# Reading an Antibody Interface Built Around a Terminal Phenylalanine

The most distinctive residue of this site is a phenylalanine at the very end of the target sequence shown, a greasy aromatic ring with a glutamate just before it. The target is a peptidase C39-like domain-containing protein from Enterobacterales, and the binder is an antibody Fv, with a heavy chain (HC) and a light chain (LC).

Target sequence: MTKDSGIVASQQGDLDCLCGAYSLVNMMSYLFDGRIKRRPLMRTLLKEFSYEWSLDEWLTLGLDGHQMDYLIENVITTGYYAKHFPLIITHPFRQRKILTHRTIFREMEQFLGHQDNHFSRLILIGTQYHWSLVKSMDEQYLYFHDSGGQPRLRKSRYSLKPGHGHQLFTHCIYFIEREF

Starting design: VH: EVQLQESGPSLVKPSQTLSLTCSVTGDSRSPASSSWIRKFPGNKLEYMGYIDDNEYVYYHPSLKSRISITRDTSKNQYYLQLNSVTTEDTATYYCARSTLRYWGQGTSVTVSS VL: DIVLTQSPATLSVTPGDSVSLSCRASQSVLSYLHWYQQKSHESPRLLIKYAKKRASGIPSRFSGSGSGTDFTLSINSVETEDFGMYFCQQSYGYPPTFGGGTKLEIK

Co-folded model of the target and the binder:
């Protein structure tokens, strides 16, 4: 059964291109019991992005993995947010030479099963369409804390290769834990 | 500050069931997750399992046929049962939070005829 | 299960010496490796979390390093209260597992 903190994710507007930024805002809100002020964080993310890329690029193309790393490194894991809302963020699959669909989801499930203090772990994943936060898993499904309102998706809907369904980019998988 | 205290028998005969209780104080709100760990003679530590705040359990594969972890939320207590014990189950038993940040003082259990 | 191998098994030192304790994992645990101290008849005490971060109240003479499979706990200028058992523990995945320990003893 999926645990829900009662914290409601911010809705995306009609532009899916903001899903990456909303994922970071929803991540912080989820892990810290809604103690994060959402709009100031969103403004900070937008401002930080604009130092390196044009905002029209973001609004039309969304975030790639490099841009997501940049926002995490310069807003989330440094400065004010790192001091007051400390997280551990790791990249479990970036330096792995051999990866299968089964291995990736097995390790994701192991990580999310290691919860402490209620709602302590999330996984951020990126596909060619969307950035999603995974809050729990079972044998068949990923369960999301998602700004687009999608509650779950079958593991079989993901592929490591381009083609049918959602292409899961292994370099765009982030294991996230509230620091204990 | 969170405090955990184990209680139960210090001597159990082979083939019997070991039953231990973990009492938790100083933790703000229930529900919460708790783990059981044991330390064998010779200082080997073994994670035994946990129960989470939705009563889902995890058991170490080597123990799953004979271990039970339960809880009583109203008493903020957690229970370990280990069936069919042998002398190899002689150990100090600890309860802890699932992060293993906070540990009880431990209770020594000897399995002997 | 992820196996953690600690070395050496025993380390005999004089107060004031600096020492390093090793923990090696059978597979990458990224930074999900923690260090504990356990003195005789006491419960384990968390020293270092996430490979490198000192837990609250831990003296600065304790430090941790490493990632992936190889980890080190360093004690700069050992004090008499530091003697006891040290073990590592991984929280990357279930079950959490522990190293066999290093006994730090007075020479």
């Amino acid at each position: 059964m999926t645990k829900d903190s009662g914290i409601v994710a911010s809705q995306q507007g009609d532009l899916d291109c903001l899903c990456g930024a909303y994922s970071l805002v929803n991540m912080m809100s989820y892990l810290f019991d809604g103690r994060i002020k959402r709009r100031p964080l969103m403004r900070t993310l937008l401002k930080e992005f604009s130092y390196e890329w044009s905002l029209d690029e973001w609004l039309t193309l969304g975030l790639d993995g490099h841009q997501m790393d940049y926002l995490i490194e310069n807003v989330i894991t440094t400065g004010y947010y790192a001091k007051h809302f400390p997280l551990i963020i790791t990249h479990p699959f970036r330096q792995r030479k051999i990866l299968t669909h089964r291995t990736i989801f097995r390790e994701m499930e192991q990580f999310l099963g290691h919860q402490d203090n209620h709602f302590s772990r999330l996984i951020l994943i990126g596909t060619q369409y969307h950035w999603s936060l995974v809050k729990s898993m079972d044998e068949q499904y990923l369960y999301f804390h998602d700004s687009g309102g999608q509650p779950r998706l079958r593991k079989s809907r993901y592929s490591l290769k381009p083609g049918h369904g959602h292409q899961l980019f292994t370099h765009c998988i982030y294991f996230i834990e509230r620091e204990f | 500050e969170v405090q955990l205290q184990e209680s139960g028998p210090s001597l159990v005969k082979p083939s019997q069931t070991l039953s231990l209780t973990c009492s938790v104080t100083g933790d703000s709100r229930s529900p919460a997750s708790s783990s059981w760990i044991r330390k064998f003679p010779g200082n080997k530590l073994e994670y035994m399992g946990y129960i989470d705040d939705n009563e889902y359990v995890y058991y170490h594969p080597s123990l799953k046929s004979r271990i039970s972890i339960t809880r009583d939320t109203s008493k903020n207590q957690y229970y370990l049962q280990l069936n069919s014990v042998t002398t190899e189950d002689t150990a100090t038993y600890y309860c802890a939070r699932s992060t293993l940040r906070y540990w009880g003082q431990g209770t020594s259990v000897t399995v002997s005829s | 299960d992820i196996v953690l191998t600690q070395s050496p098994a025993t380390l005999s030192v004089t107060p004031g010496d600096s020492v390093s304790l090793s923990c090696r994992a059978s597979q990458s645990v990224l930074s999900y490796l923690h260090w504990y101290q356990q003195k005789s008849h006491e419960s384990p005490r968390l020293l270092i979390k996430y490979a490198k971060k000192r837990a609250s109240g831990i003296p600065s003479r304790f430090s941790g390093s490493g990632s992936g499979t190889d980890f080190t706990l360093s004690i700069n200028s050992v004090e008499t209260e530091d003697f006891g058992m040290y073990f590592c523990q991984q929280s990357y995945g279930y079950p959490p597992t522990f190293g066999g320990g290093t006994k730090l003893e007075i020479k």

Residues are numbered sequentially along each chain, not by an antibody scheme. All structures here are computed models, and the direction of every change in binding is likewise a computer prediction that no experiment has checked.

In the starting model, both chains met target Phe180. HC Thr99 and Arg101 in CDR-H3 lay against it, as did LC His34, Leu46, Lys49 and Tyr50. LC Lys49 also formed a salt bridge with target Glu179, and LC Tyr50 hydrogen-bonded to target Glu177. Farther along, LC Tyr32 covered target Ile88, Thr90 and Phe111, LC Tyr92 reached target Glu107 and Phe175, and LC Tyr94 rested on target Gly113 and His114. HC Tyr50 and Ser98 hydrogen-bonded to the target backbone at Gly113 and Gln115. This design was the first baseline.

## Trial 1: LC Ser31→Arg

LC Ser31 sits in CDR-L1, where its short side chain only grazed target Ile88 and Thr90. The edit replaced it with a long, positively charged one.

Versus the baseline, the Ser31→Arg variant was probably an equally good binder. In the model, Arg31 lay more fully against Ile88 and Thr90. Neither residue offers a charge to pair with arginine, which may be why the added contact brought no predicted gain. The baseline stayed as it was.

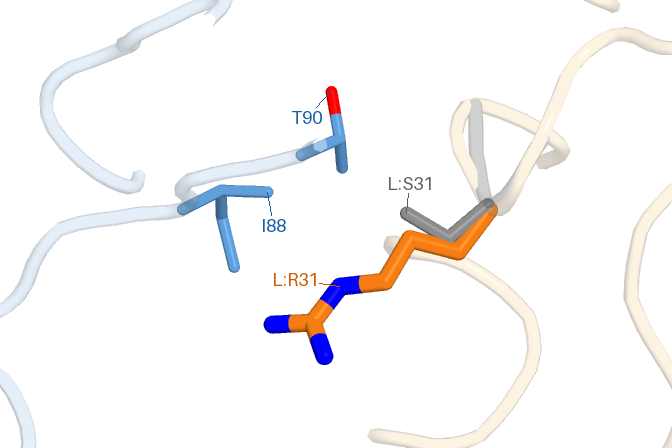
LC Ser31→Arg beside target Ile88 and Thr90, with the old side chain in gray, the new one in orange and the target residues in blue. Only one of the repeated predictions is pictured each time, with dashes for its possible hydrogen bonds; the description keeps to bonds found in a majority of the models.

## Trial 2: HC Thr99→Val with LC Ser31→Arg

This trial paired the same LC edit with one in CDR-H3. HC Thr99 had rested against target Asp116 and Phe180, while LC Ser31 again began with only slight contact to Ile88 and Thr90.

When the two edits were introduced into the baseline together, binding to the target was predicted to improve. Arg31 again covered Ile88 and Thr90, but Val99 kept no steady contact of its own. The whole pose shifted, bringing HC Asn54 to target Phe119, HC Tyr56 to Asp116 and LC Leu30 to Thr90. Because Ser31→Arg alone had been level, the gain depended on Thr99→Val or on the pairing, and the contacts do not settle which. Both edits were carried forward.

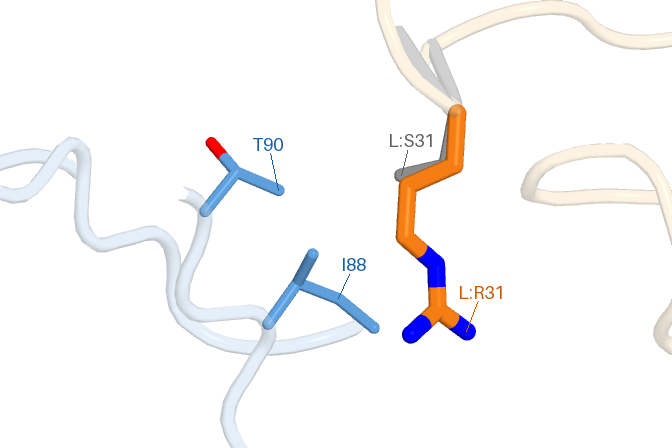
LC Ser31→Arg, from the paired variant, beside target Ile88 and Thr90.

## Trial 3: LC Arg31→Tyr, Tyr32→Leu and Gly93→Thr

Three LC edits came together. In CDR-L1, Arg31 lay against target Ile88 and Thr90, and Tyr32 covered Ile88, Thr90 and Phe111 while hydrogen-bonding to Thr90. In CDR-L3, Gly93 merely brushed Gln110 and Phe111.

The triple variant showed unchanged predicted binding to the target. Tyr31 kept only Thr90, and Leu32 kept only Phe111. Thr93 gained a hydrogen bond to the backbone of Gln110. The pose shifted again: HC Ser33 and HC Tyr50 gained hydrogen bonds to Asp116 and His114, while LC Tyr92 lost its bond to Glu107. These gains and losses may have roughly cancelled, though the edits cannot be judged separately. None was kept.

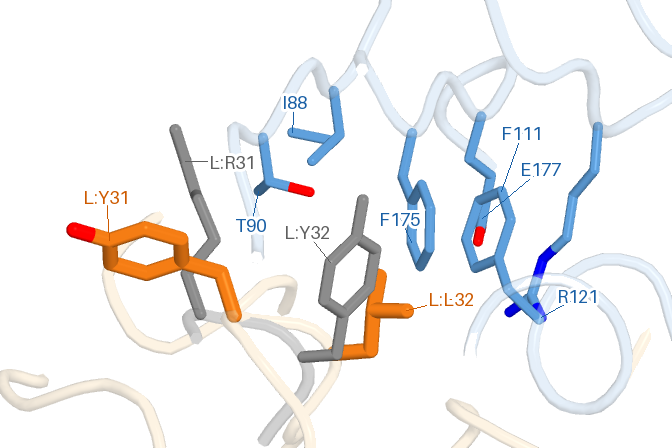
LC Arg31→Tyr and Tyr32→Leu near target Ile88, Thr90 and Phe111.

## Trial 4: LC Tyr32→Phe

This edit removed a single hydroxyl from the CDR-L1 tyrosine that covered target Ile88, Thr90 and Phe111 and hydrogen-bonded to Thr90.

Here is the call for Tyr32→Phe: predicted binding was up. Phe32 gave up the hydrogen bond but kept all three neighbors and added contact with target Glu177. Elsewhere, LC Gln27 gained a hydrogen bond to Gln110, and HC Tyr56 gained one to His114. The likely reason is that this largely nonpolar spot rewards an aromatic ring more than a polar hydroxyl. Phe32 joined the baseline.

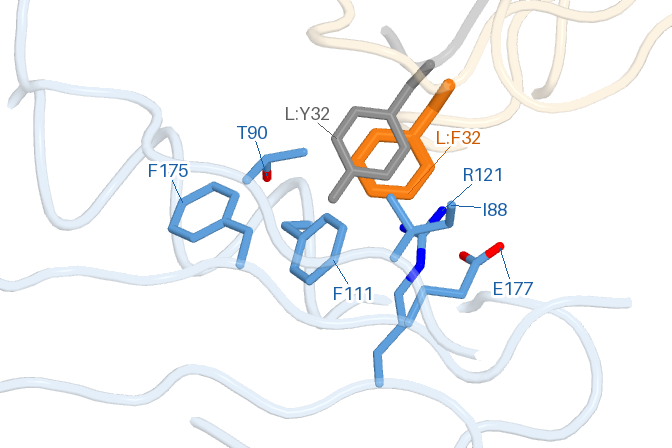
LC Tyr32→Phe near target Ile88, Thr90, Phe111 and Glu177.

## Trial 5: LC Tyr50→Glu

LC Tyr50, in CDR-L2, lay across target Ile88, Glu177, Glu179 and Phe180. Its side chain also hydrogen-bonded to Glu177 and to the backbone of Phe180. The edit exchanged this large ring for a short, negatively charged chain.

Versus the baseline, the Tyr50→Glu variant was probably a much weaker binder. The model no longer settled on a reliable pose, so no new contacts can be read. Losing the ring is a likely cause, and placing a negative charge near two target glutamates would be expected to add repulsion. The baseline was unchanged.

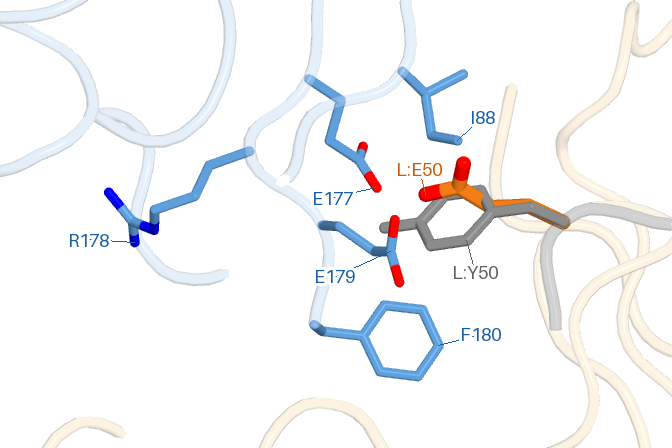
LC Tyr50→Glu, laid onto the earlier design's pose, near target Glu177, Glu179 and Phe180.

## Trial 6: LC Tyr50→His

The same tyrosine, with the same contacts to Ile88, Glu177, Glu179 and Phe180, was next replaced by histidine, which is also aromatic but smaller and more polar.

When Tyr50→His was introduced into the baseline, binding to the target was predicted to decline sharply. Again the model gave no dependable placement. Histidine can hydrogen-bond, so the shortfall may lie in its smaller ring, which offers less surface to the target. Tyr50 remained.

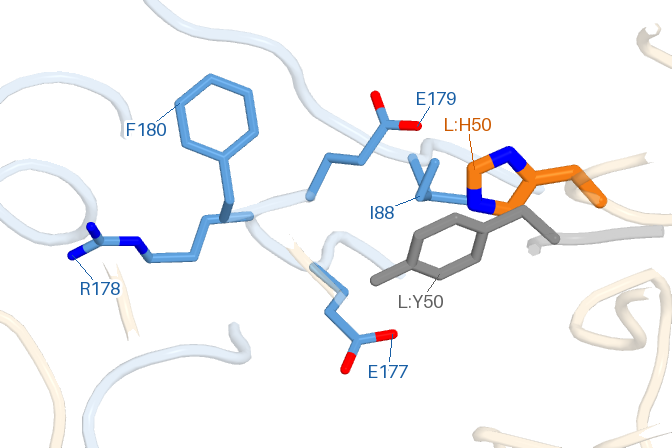
LC Tyr50→His near target Ile88, Glu177, Glu179 and Phe180.

## Trial 7: HC Tyr56→Ser and Arg101→Met with LC Tyr92→Phe

Three loops changed at once. In CDR-H2, HC Tyr56 packed against target His114 and hydrogen-bonded to it. In CDR-H3, HC Arg101 lay against Phe180. In CDR-L3, LC Tyr92 covered Gln110, Phe111 and Phe175, its side chain hydrogen-bonding to the backbone of Glu107 and its own backbone to Arg121.

The triple variant showed improved predicted binding to the target. Ser56 made no steady contact, Met101 stayed against Phe180, and Phe92 lost only the bond to Glu107. New hydrogen bonds appeared from HC Ser33 to the backbone of Asp116 and from HC Asp52 and Asn54 to His118, while LC Leu46 left Phe180. Nonpolar methionine may suit Phe180 better than charged arginine, but the trial cannot divide the credit. All three edits were carried forward.

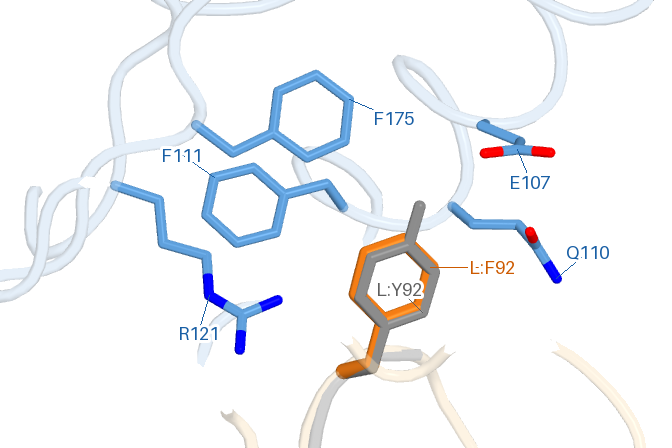
LC Tyr92→Phe near target Glu107, Gln110, Phe111 and Phe175.

## Trial 8: HC Asp52→Thr

HC Asp52, in CDR-H2, now packed against target His118 and hydrogen-bonded to it. The edit put an uncharged threonine in its place.

Here is the call for Asp52→Thr: predicted binding was down. Thr52 lost His118 altogether and only skimmed Asp116. An acidic side chain is a natural partner for histidine, and threonine did not replace that interaction. Asp52 stayed in the baseline.

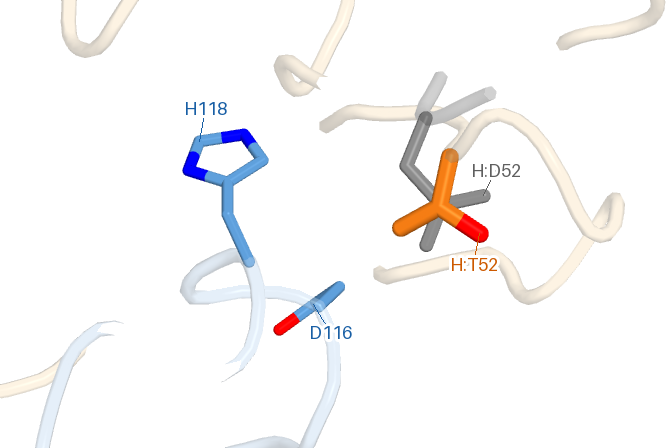
HC Asp52→Thr near target Asp116 and His118.

## Trial 9: HC Tyr58→Trp with LC Phe32→Ile

HC Tyr58, in CDR-H2, rested against target His114. LC Phe32 covered Ile88, Thr90, Phe111 and Glu177. One edit enlarged an aromatic side chain, and the other replaced an aromatic ring with a branched aliphatic chain.

Versus the baseline, the double variant was probably a far weaker binder. Trp58 held no steady contact, and Ile32 kept only Phe111. HC Ser33 also lost Asp116, and HC Asp52 lost His118. Losing the flat ring at LC position 32 may have contributed, but the two edits cannot be separated. Neither was kept.

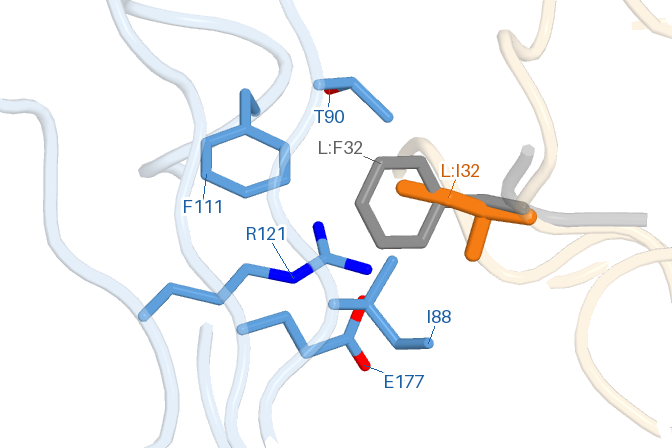
LC Phe32→Ile near target Ile88, Thr90, Phe111 and Glu177.

## Trial 10: HC Tyr50→Asn with LC Tyr50→Arg

Each chain has a tyrosine at position 50. The HC residue, in CDR-H2, hydrogen-bonded to the backbone of target Gln115 and packed against Asp116. The LC residue spanned Ile88, Glu177, Glu179 and Phe180, with its hydrogen bonds to Glu177 and the Phe180 backbone.

When both edits were introduced into the baseline, binding to the target was predicted to decline steeply. No trustworthy pose emerged. Arginine could in principle attract the nearby glutamates, but any such benefit did not rescue the pair, perhaps because two aromatic rings had been lost. The baseline was retained.

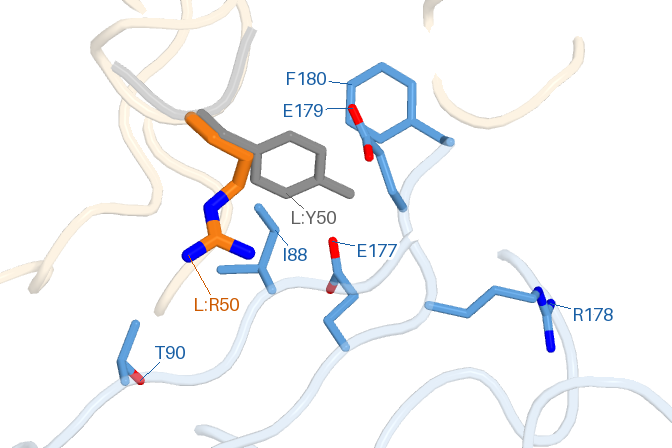
LC Tyr50→Arg, laid onto the earlier design's pose, near target Glu177, Glu179 and Phe180.

## Trial 11: LC Arg31→Ser with Phe32→Tyr

This pair restored the starting residues at two neighboring CDR-L1 positions. Arg31 now lay against target Thr90, and Phe32 covered Ile88, Thr90, Phe111 and Glu177.

The double variant showed reduced predicted binding to the target. Ser31 barely reached Thr90, while Tyr32 touched the same residues as Phe32. LC Lys53 also lost its packing against Glu179. The result agrees with the earlier gain from Tyr32→Phe, suggesting that the hydroxyl is unhelpful here, though the loss of Arg31 may have contributed. Arg31 and Phe32 stayed.

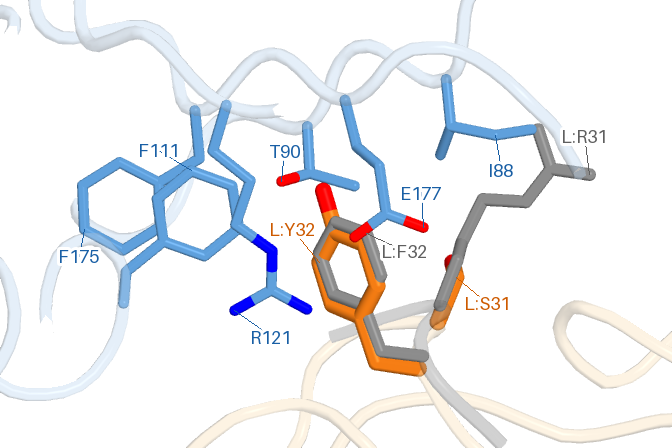
LC Arg31→Ser and Phe32→Tyr near target Ile88, Thr90, Phe111 and Glu177.

## Trial 12: LC Tyr50→Leu with Phe92→Leu

Both edits swapped an aromatic ring for leucine. Tyr50 held its usual place over Ile88, Glu177, Glu179 and Phe180, and Phe92 covered Gln110, Phe111 and Phe175 while its backbone hydrogen-bonded to Arg121.

Here is the call for the pair: predicted binding was far down. The model offered no pose firm enough to interpret. Leucine is nonpolar but lacks a ring, so greasiness alone was probably not sufficient, although the trial does not show which position mattered more. Both aromatic residues were retained.

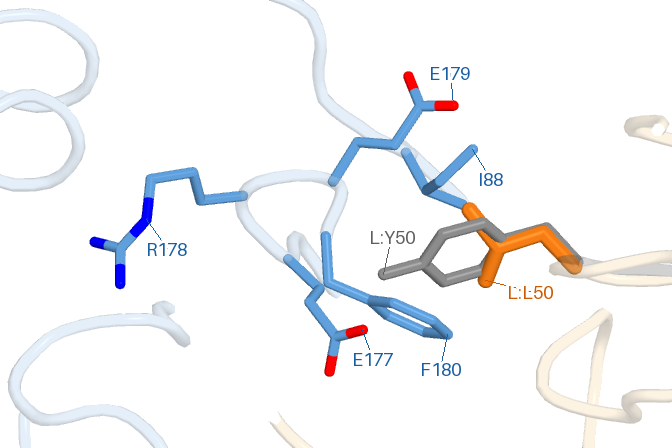
LC Tyr50→Leu, laid onto the earlier design's pose, near target Ile88, Glu177, Glu179 and Phe180.

## Trial 13: HC Tyr58→Met with LC Phe92→Trp

HC Tyr58 rested against target His114, and LC Phe92 covered Gln110, Phe111 and Phe175. The edits gave the first position a flexible, nonaromatic chain and the second a larger aromatic one.

Versus the baseline, the double variant was probably a much weaker binder. Met58 only grazed Gly113. Trp92 kept Phe175 and the backbone bond to Arg121 but traded Gln110 and Phe111 for Glu107. LC Gln27, Leu30 and Arg31 also lost contacts. Tryptophan's bulk may have disturbed this region, but the HC edit could share the blame. Neither was adopted.

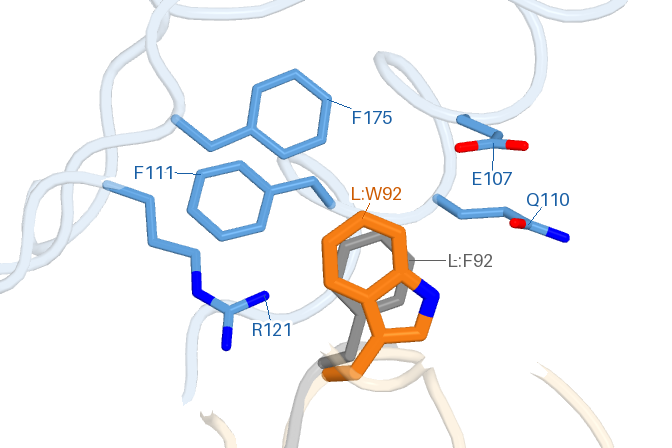
LC Phe92→Trp near target Glu107, Gln110, Phe111 and Phe175.

## Trial 14: LC Tyr50→Ser

The CDR-L2 tyrosine, still lying over Ile88, Glu177, Glu179 and Phe180, was reduced to a small side chain that retained a hydroxyl.

When Tyr50→Ser was introduced into the baseline, binding to the target was predicted to drop severely. The modelled pose was once more too uncertain to read. Serine keeps a polar group but not the ring, so the hydroxyl alone was evidently a poor substitute in the prediction. Tyr50 was kept.

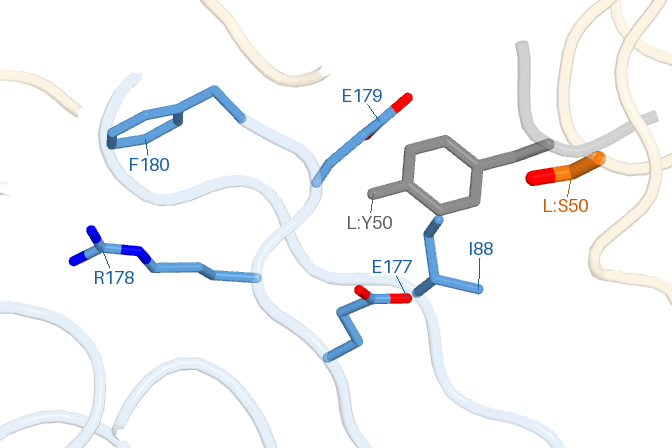
LC Tyr50→Ser near target Ile88, Glu177, Glu179 and Phe180.

## Trial 15: LC Tyr94→Val

LC Tyr94, in CDR-L3, packed against target His114. The edit replaced its ring with a compact aliphatic chain.

The Tyr94→Val variant showed reduced predicted binding to the target. Val94 made only faint contact with Gly113 and His114. On the other chain, HC Asn54 lost its hydrogen bond to His118, and HC Tyr58 came away from His114. Valine's smaller surface is the likely reason. Tyr94 remained.

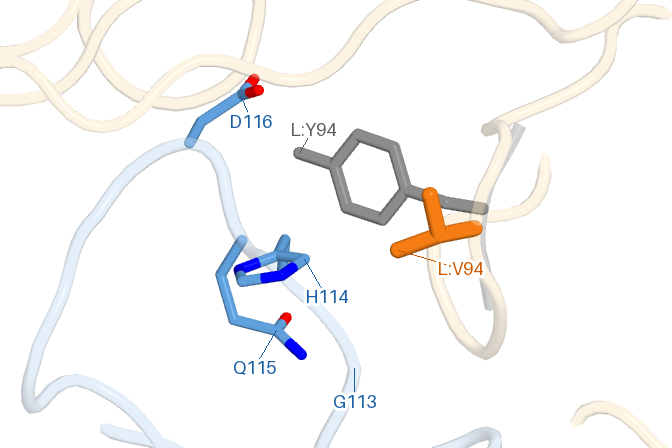
LC Tyr94→Val near target Gly113, His114, Gln115 and Asp116.

## The final design

The overall best was the design established in Trial 7. It differed from the start by HC Tyr56→Ser, Thr99→Val and Arg101→Met, and by LC Ser31→Arg, Tyr32→Phe and Tyr92→Phe. It was predicted to bind far better than the starting design.

Final design: VH: EVQLQESGPSLVKPSQTLSLTCSVTGDSRSPASSSWIRKFPGNKLEYMGYIDDNESVYYHPSLKSRISITRDTSKNQYYLQLNSVTTEDTATYYCARSVLMYWGQGTSVTVSS VL: DIVLTQSPATLSVTPGDSVSLSCRASQSVLRFLHWYQQKSHESPRLLIKYAKKRASGIPSRFSGSGSGTDFTLSINSVETEDFGMYFCQQSFGYPPTFGGGTKLEIK

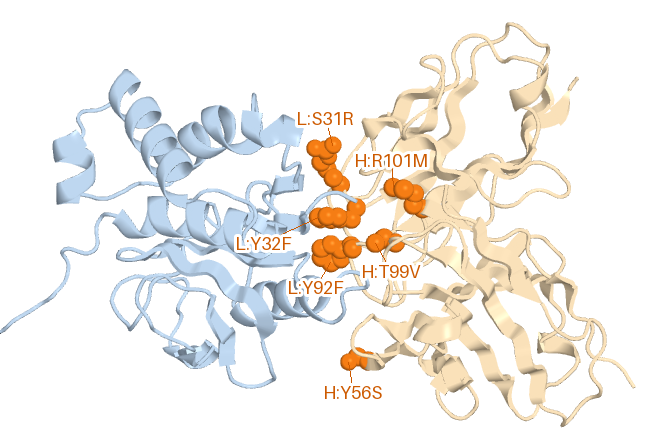
The whole final complex, with the target in pale blue, the binder in pale orange and the side chains that differ from the start as orange spheres.

## What this target wants from a binder

The predictions most firmly favored tyrosine at LC position 50, where it combined a broad ring with hydrogen bonds beside target Glu177 and Phe180. Glutamate, histidine and serine each failed there alone, and arginine and leucine failed in pairs. LC position 32 favored phenylalanine over tyrosine. Leucine was level there only in company, and isoleucine belonged to a losing pair. Phenylalanine at LC position 92 arrived in a winning group, while leucine and tryptophan appeared in losing pairs, so its advantage is likely but not isolated. LC position 94 favored tyrosine over valine against target His114.

On the heavy chain, the predictions favored an acidic side chain at position 52, facing target His118. Tyrosine at positions 50 and 58 looks worth keeping, though each was tested only alongside an LC edit. Val99, Met101 and Ser56 came with gains that cannot be assigned to them individually, and LC Arg31 was neutral by itself. LC Lys49 and Lys53 formed salt bridges with target Glu179 in the final model, but neither was tested by an edit.

Overall, the predictions favor broad aromatic rings on the light chain, a nonpolar one where it meets target Ile88 and Phe111, and an acidic group near His118. They advise against shrinking LC Tyr50 or giving it a charge, and against trading the aromatic residues of the light chain for small or aliphatic ones.